How can a small helical protein grip a surface that mixes hydrophobic side chains, acidic groups and the exposed backbone of glycine-rich loops? That is the problem posed by this site on an Actinomycetes protein, the Activator of Hsp90 ATPase homologue 1/2-like C-terminal domain-containing protein. Every structure and effect described here comes from a computer model's assessment of the interface, not from measurement.

Target: MTTTETTAQTIRIAIRATPERVWQALTDGDVTPSYYLGFEAHYDDLTPGAPYSYTAGGGDMITGEVLEADAGRQLRSTFNGHWDPAVAELPESVVTFGIQDPFMPMPGVTVLTCRHEGLPDTEIAHHLEIGWVSILSGLKTLLETGQPMSGPRA

Starting 65-residue minibinder: MTYSERFGLFGYLLRVAVFEIPSKSKKELREVVAEIYRVIAEEGKDFTDDGLKALRNIAKKLEAQ

A model of the two together, with the target as the first chain:
């Protein structure tokens, strides 16, 4: 019997922002370029089965389908990256953003988890994790300071 | 180009296009445009169609400044 091994990447951060503000930043294409590698999100319809994309310069960088969208709690979608031939060769995967209260009471703080599943254990797939670290760090900086992490220096 | 080099270039160009147009001189923007066209001409086969579309449209945006 032969099995295909896949891995999961999980990155979790705490952000001084409301769940509603985090949700807005994840789904609003006017916000995503400031923290999401310059990519503009297109969630025209946040219902299961709806297509979504992230674009840069009009090119599709990520495409997929919404699997679950529970506003202020969870966004789950398929993921197909297109920005590089090596990424385009990866199998379709699944990304889940979970928005939770912190375990310890911390007023004004939201925990955000990014889980990316269904990737092979390859070097290119591991580069996606570095991307998620940058994205989540950028989101935290943006929401806590009002300034992009990688934008013009304030 | 390696994956890291392509990704680094793409990230830089997006940063310029999204954040840095007001802070760059006309000369600096022309230099970025020239680099984009050089990369397309010399390294273009290493990019996806969507990546090339993005590079060309970034160049057009910068040229319009």
């Amino acid at each position: 019997m032969t099995t295909t091994e896949t891995t999961a990447q999980t990155i979790r951060i705490a952000i001084r922002a409301t769940p509603e503000r985090v949700w807005q930043a994840l789904t609003d294409g006017d916000v995503t370029p400031s923290y999401y590698l310059g990519f503009e999100a297109h969630y025209d319809d946040l219902t299961p089965g709806a297509p979504y994309s992230y674009t840069a310069g009009g090119g599709d960088m990520i495409t997929g389908e919404v699997l679950e969208a529970d506003a202020g709690r969870q966004l789950r979608s398929t993921f197909n990256g297109h920005w590089d031939p090596a990424v385009a060769e990866l199998p379709e995967s699944v990304v889940t953003f979970g928005i939770q209260d912190p375990f310890m009471p911390m007023p004004g703080v939201t925990v955000l988890t990014c889980r990316h599943e269904g990737l092979p254990d390859t070097e290119i797939a591991h580069h996606l994790e570095i991307g998620w670290v940058s994205i989540l760090s950028g989101l935290k900086t943006l929401l806590e300071t009002g300034q992009p992490m990688s934008g013009p220096r304030a | 180009m390696t994956y890291s080099e392509r990704f680094g270039l793409f990230g830089y160009l997006l940063r310029v296009a999204v954040f840095e147009i007001p802070s760059k001189s006309k000369k600096e923007l022309r230099e970025v445009v020239a680099e984009i066209y050089r990369v397309i001409a010399e390294e273009g086969k290493d990019f996806t169609d969507d990546g090339l579309k993005a590079l060309r449209n970034i160049a057009k945006k910068l040229e319009a400044q």

Each round makes one edit to the incumbent, the best binder design so far.

## Round 1: R6N

Binder Arg6, in helix 1, forms a salt bridge with target Asp84. What happens to binding if we go with R6N?

Prediction: Binding gets much weaker, and the model cannot place the binder reliably. Short, neutral asparagine presumably cannot replace the charge pair.

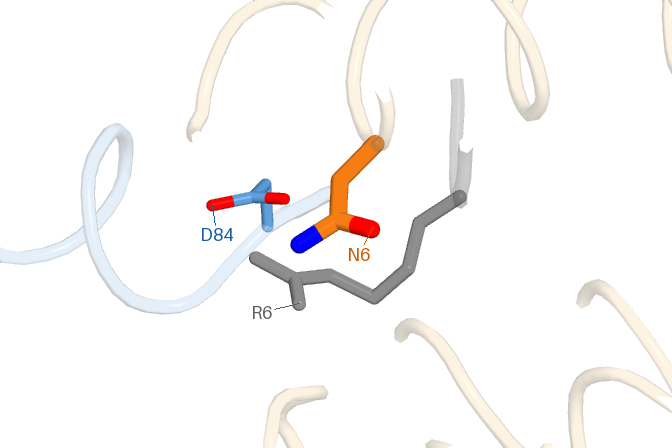
R6N beside target Asp84, with the old side chain gray, the new one orange and target residues blue. In every panel, a dashed line is a polar contact in that particular model; some don't hold up in repeat predictions, and the text doesn't count them.

## Round 2: D50Y

Binder Asp50, in helix 3, lies against target Gly59 and Asp60, hydrogen-bonding to the latter's backbone despite their like charges. Is the interaction likely to be reinforced by D50Y?

Prediction: No, likely undermined. Tyrosine keeps the packing and reaches target His82, but loses the hydrogen bond, which may matter more than relieving the repulsion.

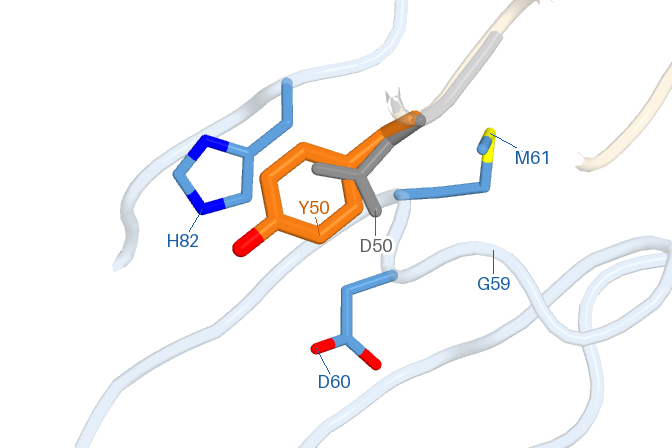
D50Y with target Gly59, Asp60 and His82.

## Round 3: K53S

Binder Lys53, in helix 3, rests on target Gly58 and hydrogen-bonds to its backbone. Does K53S weaken binding?

Prediction: Yes, it does. Serine only grazes target Gly57 and seems too short to bond to this loop.

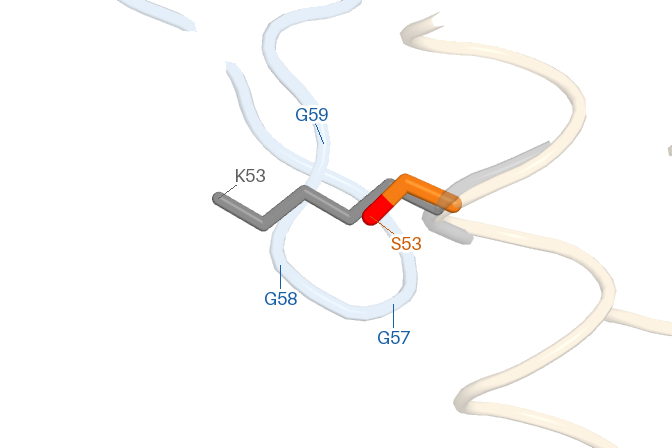
K53S with target Gly57, Gly58 and Gly59.

## Round 4: F19W

Binder Phe19, in helix 1, sits against target Ser34, Pro148, Gly151 and Pro152. What happens to binding with F19W?

Prediction: Nothing really; it's roughly unchanged. Tryptophan meets target Ser34 and Ser150, apparently an even trade between aromatic surfaces. Phe19 stays.

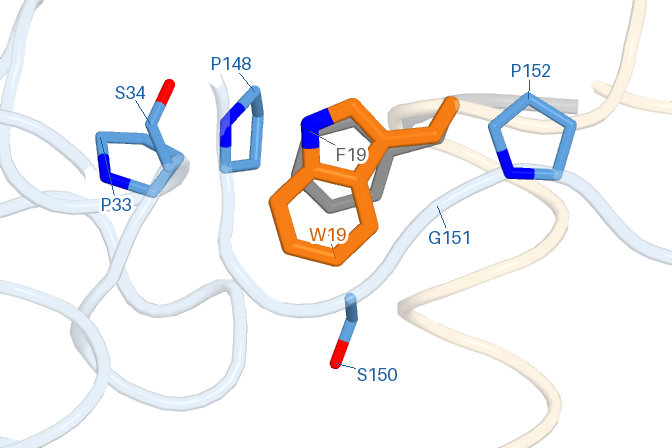
F19W with target Ser34, Pro148, Ser150, Gly151 and Pro152.

## Round 5: Y3F

Binder Tyr3, in helix 1, hydrogen-bonds to target Trp83 and nestles among Asp84, Val87, Ile124 and His127. Is Y3F likely to reinforce the interaction?

Prediction: No, it is likely undermined. Phenylalanine preserves the packing but lacks the hydroxyl, which points to the lost hydrogen bond as the cost.

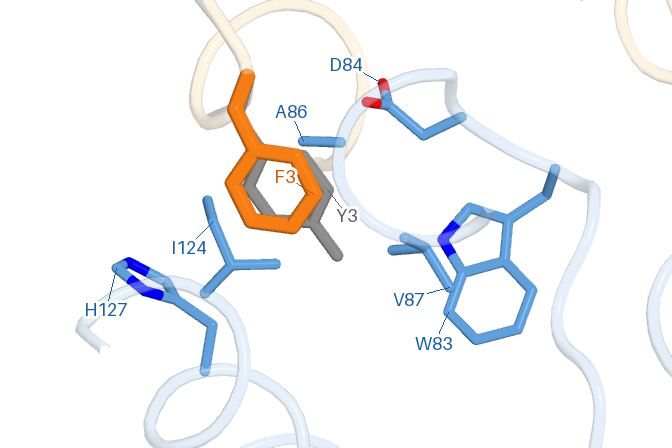
Y3F with target Trp83, Asp84, Val87, Ile124 and His127.

## Round 6: T48Y

Thr48, in a binder loop, hydrogen-bonds to the backbone of target His82 and contacts Asp84 and Pro85. Does T48Y weaken binding?

Prediction: Yes, severely, and no dependable arrangement of the complex emerges. Tyrosine is probably too bulky to put its hydroxyl where threonine's sits.

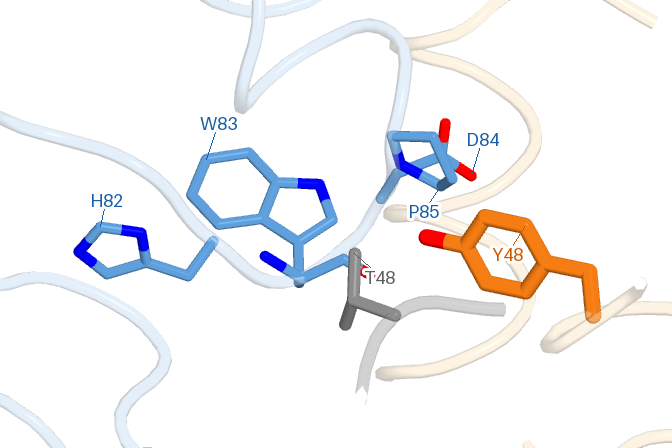
T48Y overlaid on the incumbent's pose, with target His82, Trp83, Asp84 and Pro85.

## Round 7: R6H

Binder Arg6 still pairs with target Asp84. What happens to binding if we go with R6H?

Prediction: It gets much weaker, leaving the binder's placement uncertain. Histidine is shorter and mostly uncharged at neutral pH, so it probably cannot sustain the salt bridge.

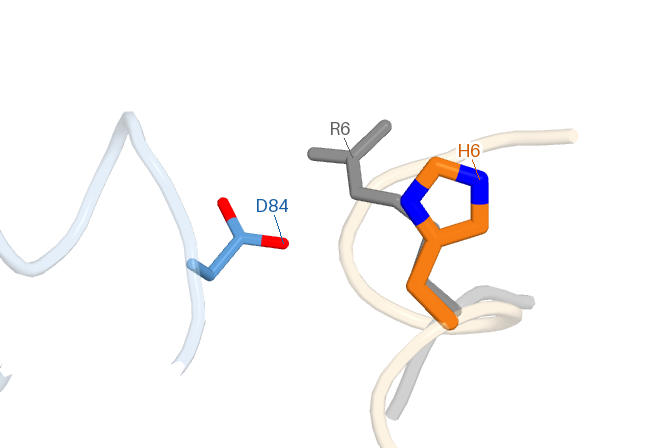
R6H overlaid on the incumbent's pose, with target Asp84.

## Round 8: R6K

R6K exchanges the binder's guanidinium group facing target Asp84 for an amine. Is the interaction likely to be reinforced?

Prediction: No, likely left as is. Lysine forms the same salt bridge, suggesting that a positive charge on a long side chain is what counts. Arg6 stays.

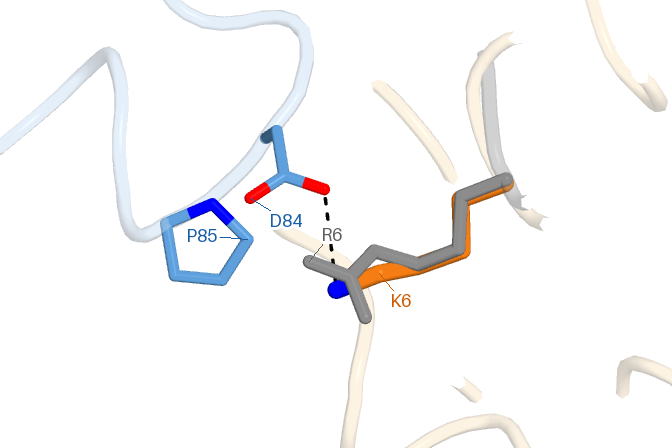
R6K with target Asp84 and Pro85.

## Round 9: L14F

Binder Leu14, in helix 1, presses against target Phe39 and Ala56. Does L14F weaken binding?

Prediction: Yes, it does. Phenylalanine touches the same residues, so the contacts alone do not explain the loss. A flat ring may fit less comfortably than branched leucine.

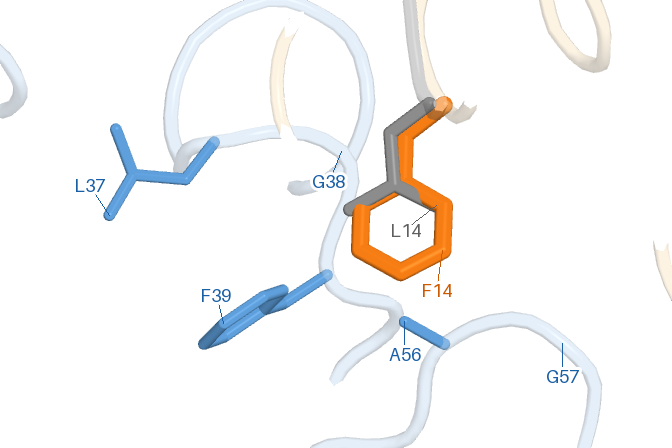
L14F with target Leu37, Phe39 and Ala56.

## Round 10: Y3N

Binder Tyr3 offers its hydroxyl to target Trp83 and its ring to neighbours including Val87 and Ile124. What happens to binding with Y3N?

Prediction: Binding gets weaker, and the modelled placement is unreliable. Asparagine can form hydrogen bonds but probably lacks tyrosine's reach and packing surface.

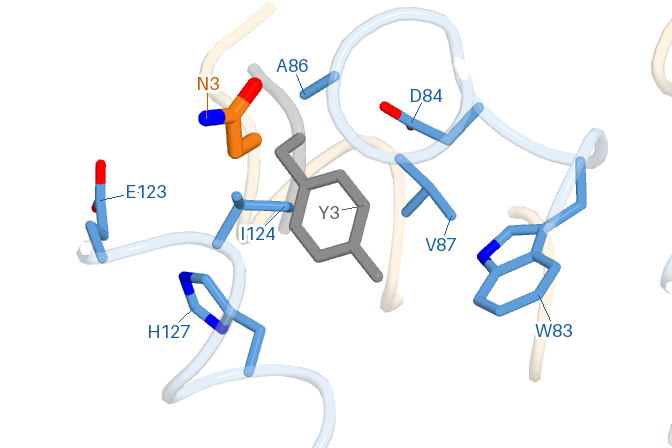
Y3N with target Trp83, Asp84, Val87, Ile124 and His127.

## Round 11: F10L

Binder Phe10, in helix 1, only brushes target Met61. Is the interaction likely to be reinforced by F10L?

Prediction: Yes, likely reinforced. Leucine lightly touches target Met61 and Trp83, hardly enough to explain the gain. Perhaps the smaller side chain lets its neighbours settle better. F10L joins the incumbent.

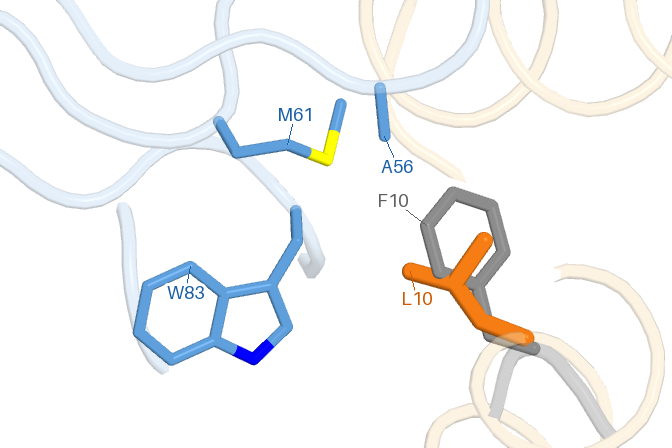
F10L with target Ala56, Met61 and Trp83.

## Round 12: R6L

R6L puts a hydrophobic side chain where binder Arg6 meets target Asp84. Does it weaken binding?

Prediction: Yes, greatly, and the model finds no convincing complex. Like asparagine and histidine, leucine presumably leaves the carboxylate without a charged partner.

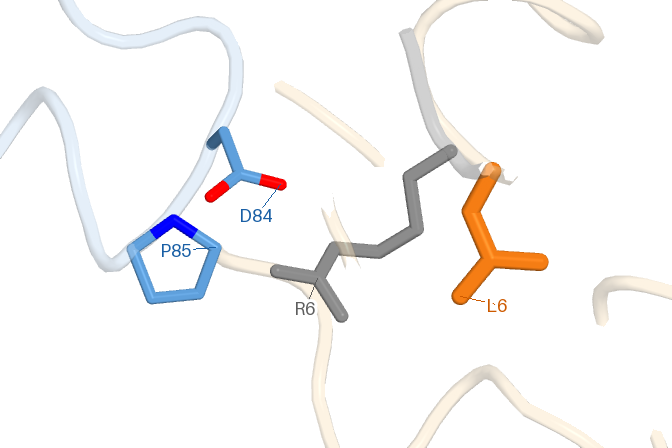
R6L overlaid on the incumbent's pose, with target Asp84 and Pro85.

## Round 13: Y3H

Binder Tyr3 bonds to target Trp83 while contacting Asp84, Val87, Ile124 and His127. What happens to binding if we go with Y3H?

Prediction: It gets much weaker. Histidine hydrogen-bonds to target Asp84 instead of Trp83 and loses Val87, while keeping the other packing. Its smaller ring apparently cannot span the same partners.

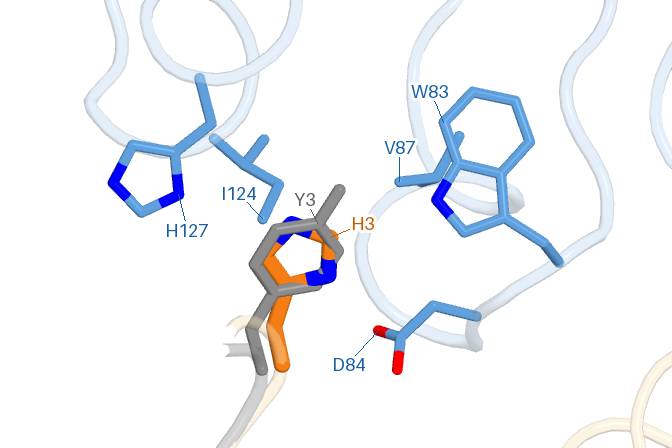
Y3H with target Trp83, Asp84, Val87, Ile124 and His127.

## Round 14: G11M

Binder Gly11, in helix 1, makes no lasting contact with the target. Is G11M likely to reinforce the interaction?

Prediction: Yes, it likely does. Methionine lies against target Leu37 and Phe39, although binder Phe7 loses its contact with Leu37. The flexible side chain probably fills a hydrophobic gap, and replacing glycine may also steady the helix. G11M is carried forward with F10L.

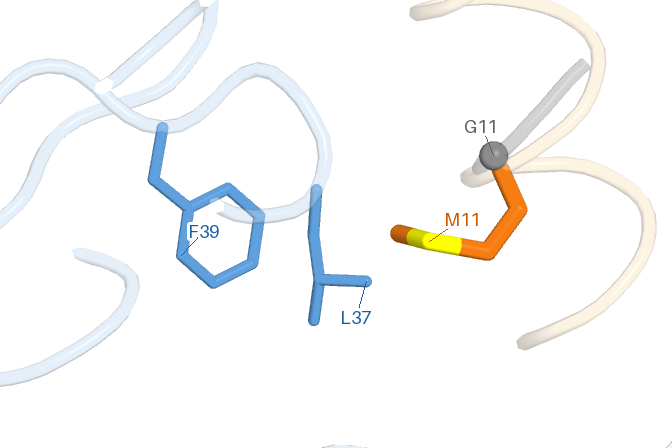
G11M with target Leu37 and Phe39.

## Round 15: L14Y

Binder Leu14 touches target Ala56 and now shares target Phe39 with binder Met11. Does L14Y weaken binding?

Prediction: Yes, sharply, with no trustworthy bound structure. Together with L14F, this suggests that aromatic rings fit poorly here, and burying a hydroxyl may add to the cost.

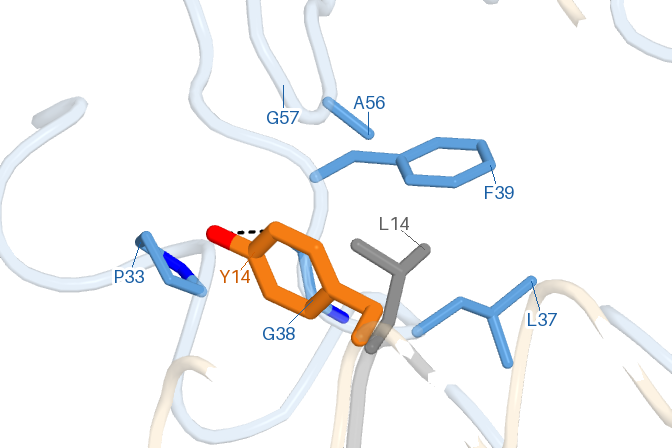
L14Y with target Leu37, Phe39 and Ala56.

## Round 16: Y3W

Binder Tyr3 retains its bond to target Trp83 and its seat among Asp84, Val87, Ile124 and His127. What happens to binding with Y3W?

Prediction: Binding gets much weaker. Tryptophan contacts target Ala86, Ile124 and His127, giving up the hydrogen bond and the packing against Asp84 and Val87. The larger ring probably cannot sit as tyrosine does.

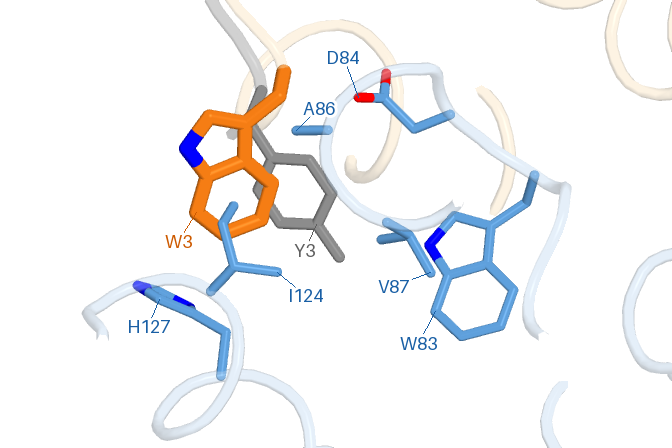
Y3W with target Trp83, Asp84, Ala86, Val87, Ile124 and His127.

## Round 17: G51T

Binder Gly51, in helix 3, makes only glancing contact with target Met61, His82 and Trp83. Is the interaction likely to be reinforced by G51T?

Prediction: Yes, likely reinforced. Threonine hydrogen-bonds to the backbone of target Trp83, and binder Asp50 gains contact with target His82. Both plausibly secure helix 3 against this loop. G51T enters the incumbent.

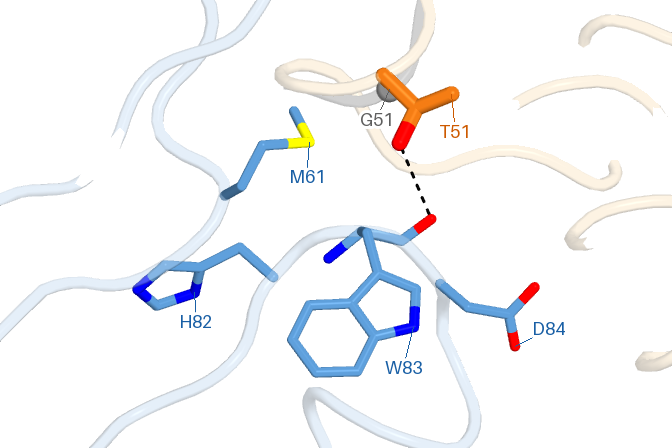
G51T with target Met61, His82, Trp83 and Asp84.

## Round 18: E43K

Binder Glu43, in helix 2, has no consistent partner on the target. Does reversing its charge with E43K weaken binding?

Prediction: No, binding looks unaffected. Lysine finds no partner either, probably because the position lies away from the interface. Glu43 stays.

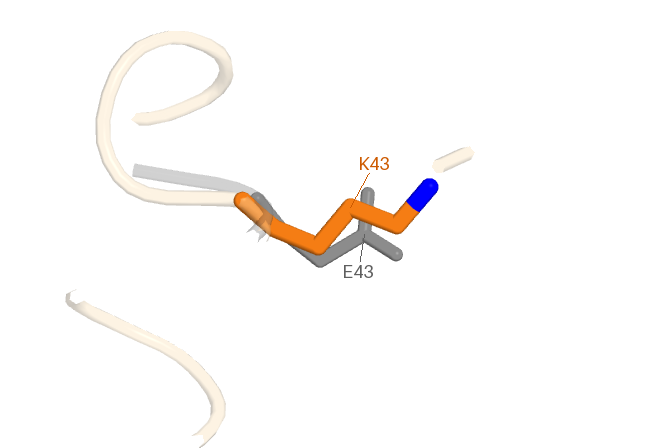
E43K, with no target residue close enough to be drawn.

## The resulting design

The best design carries F10L, G11M and G51T. It is predicted to bind far better than the start, with a confidently modelled interface.

Final sequence: MTYSERFGLLMYLLRVAVFEIPSKSKKELREVVAEIYRVIAEEGKDFTDDTLKALRNIAKKLEAQ

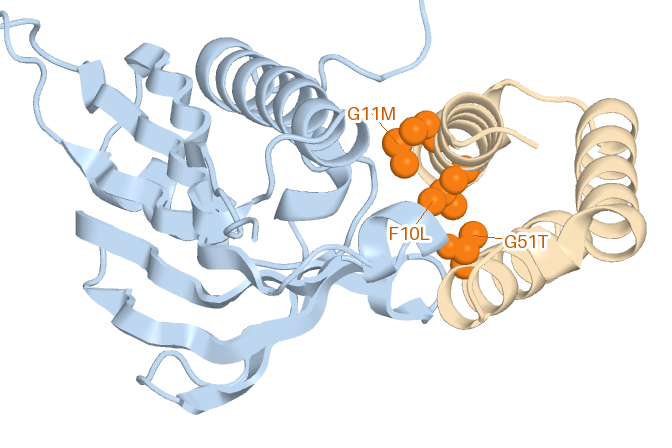
The final complex, with the target pale blue, the binder pale orange and side chains that differ from the start as orange spheres.

## What this target wants

The predictions favor a binder that meets the target's His82 to Asp84 loop with precisely placed polar groups. Binder position 3 calls for tyrosine, supplying both ring and hydroxyl, and position 6 for arginine or lysine opposite target Asp84. Threonines at binder positions 48 and 51 bond to that loop's backbone. Binder Asp50, Lys53 and the untested Asn57 add hydrogen bonds to the target backbone between Gly57 and Asp60.

Along binder helix 1, the model prefers leucine at positions 10 and 14 and methionine at 11, the latter two covering the target's hydrophobic patch of Leu37, Phe39 and Ala56. Binder Phe7, also untested, rests on target Trp83, while binder position 19 accepts phenylalanine or tryptophan.

The predictions argue against removing the binder's charge at position 6, replacing Tyr3 even with another ring, shortening Lys53 to serine, or putting aromatic bulk at positions 14, 48 or 50.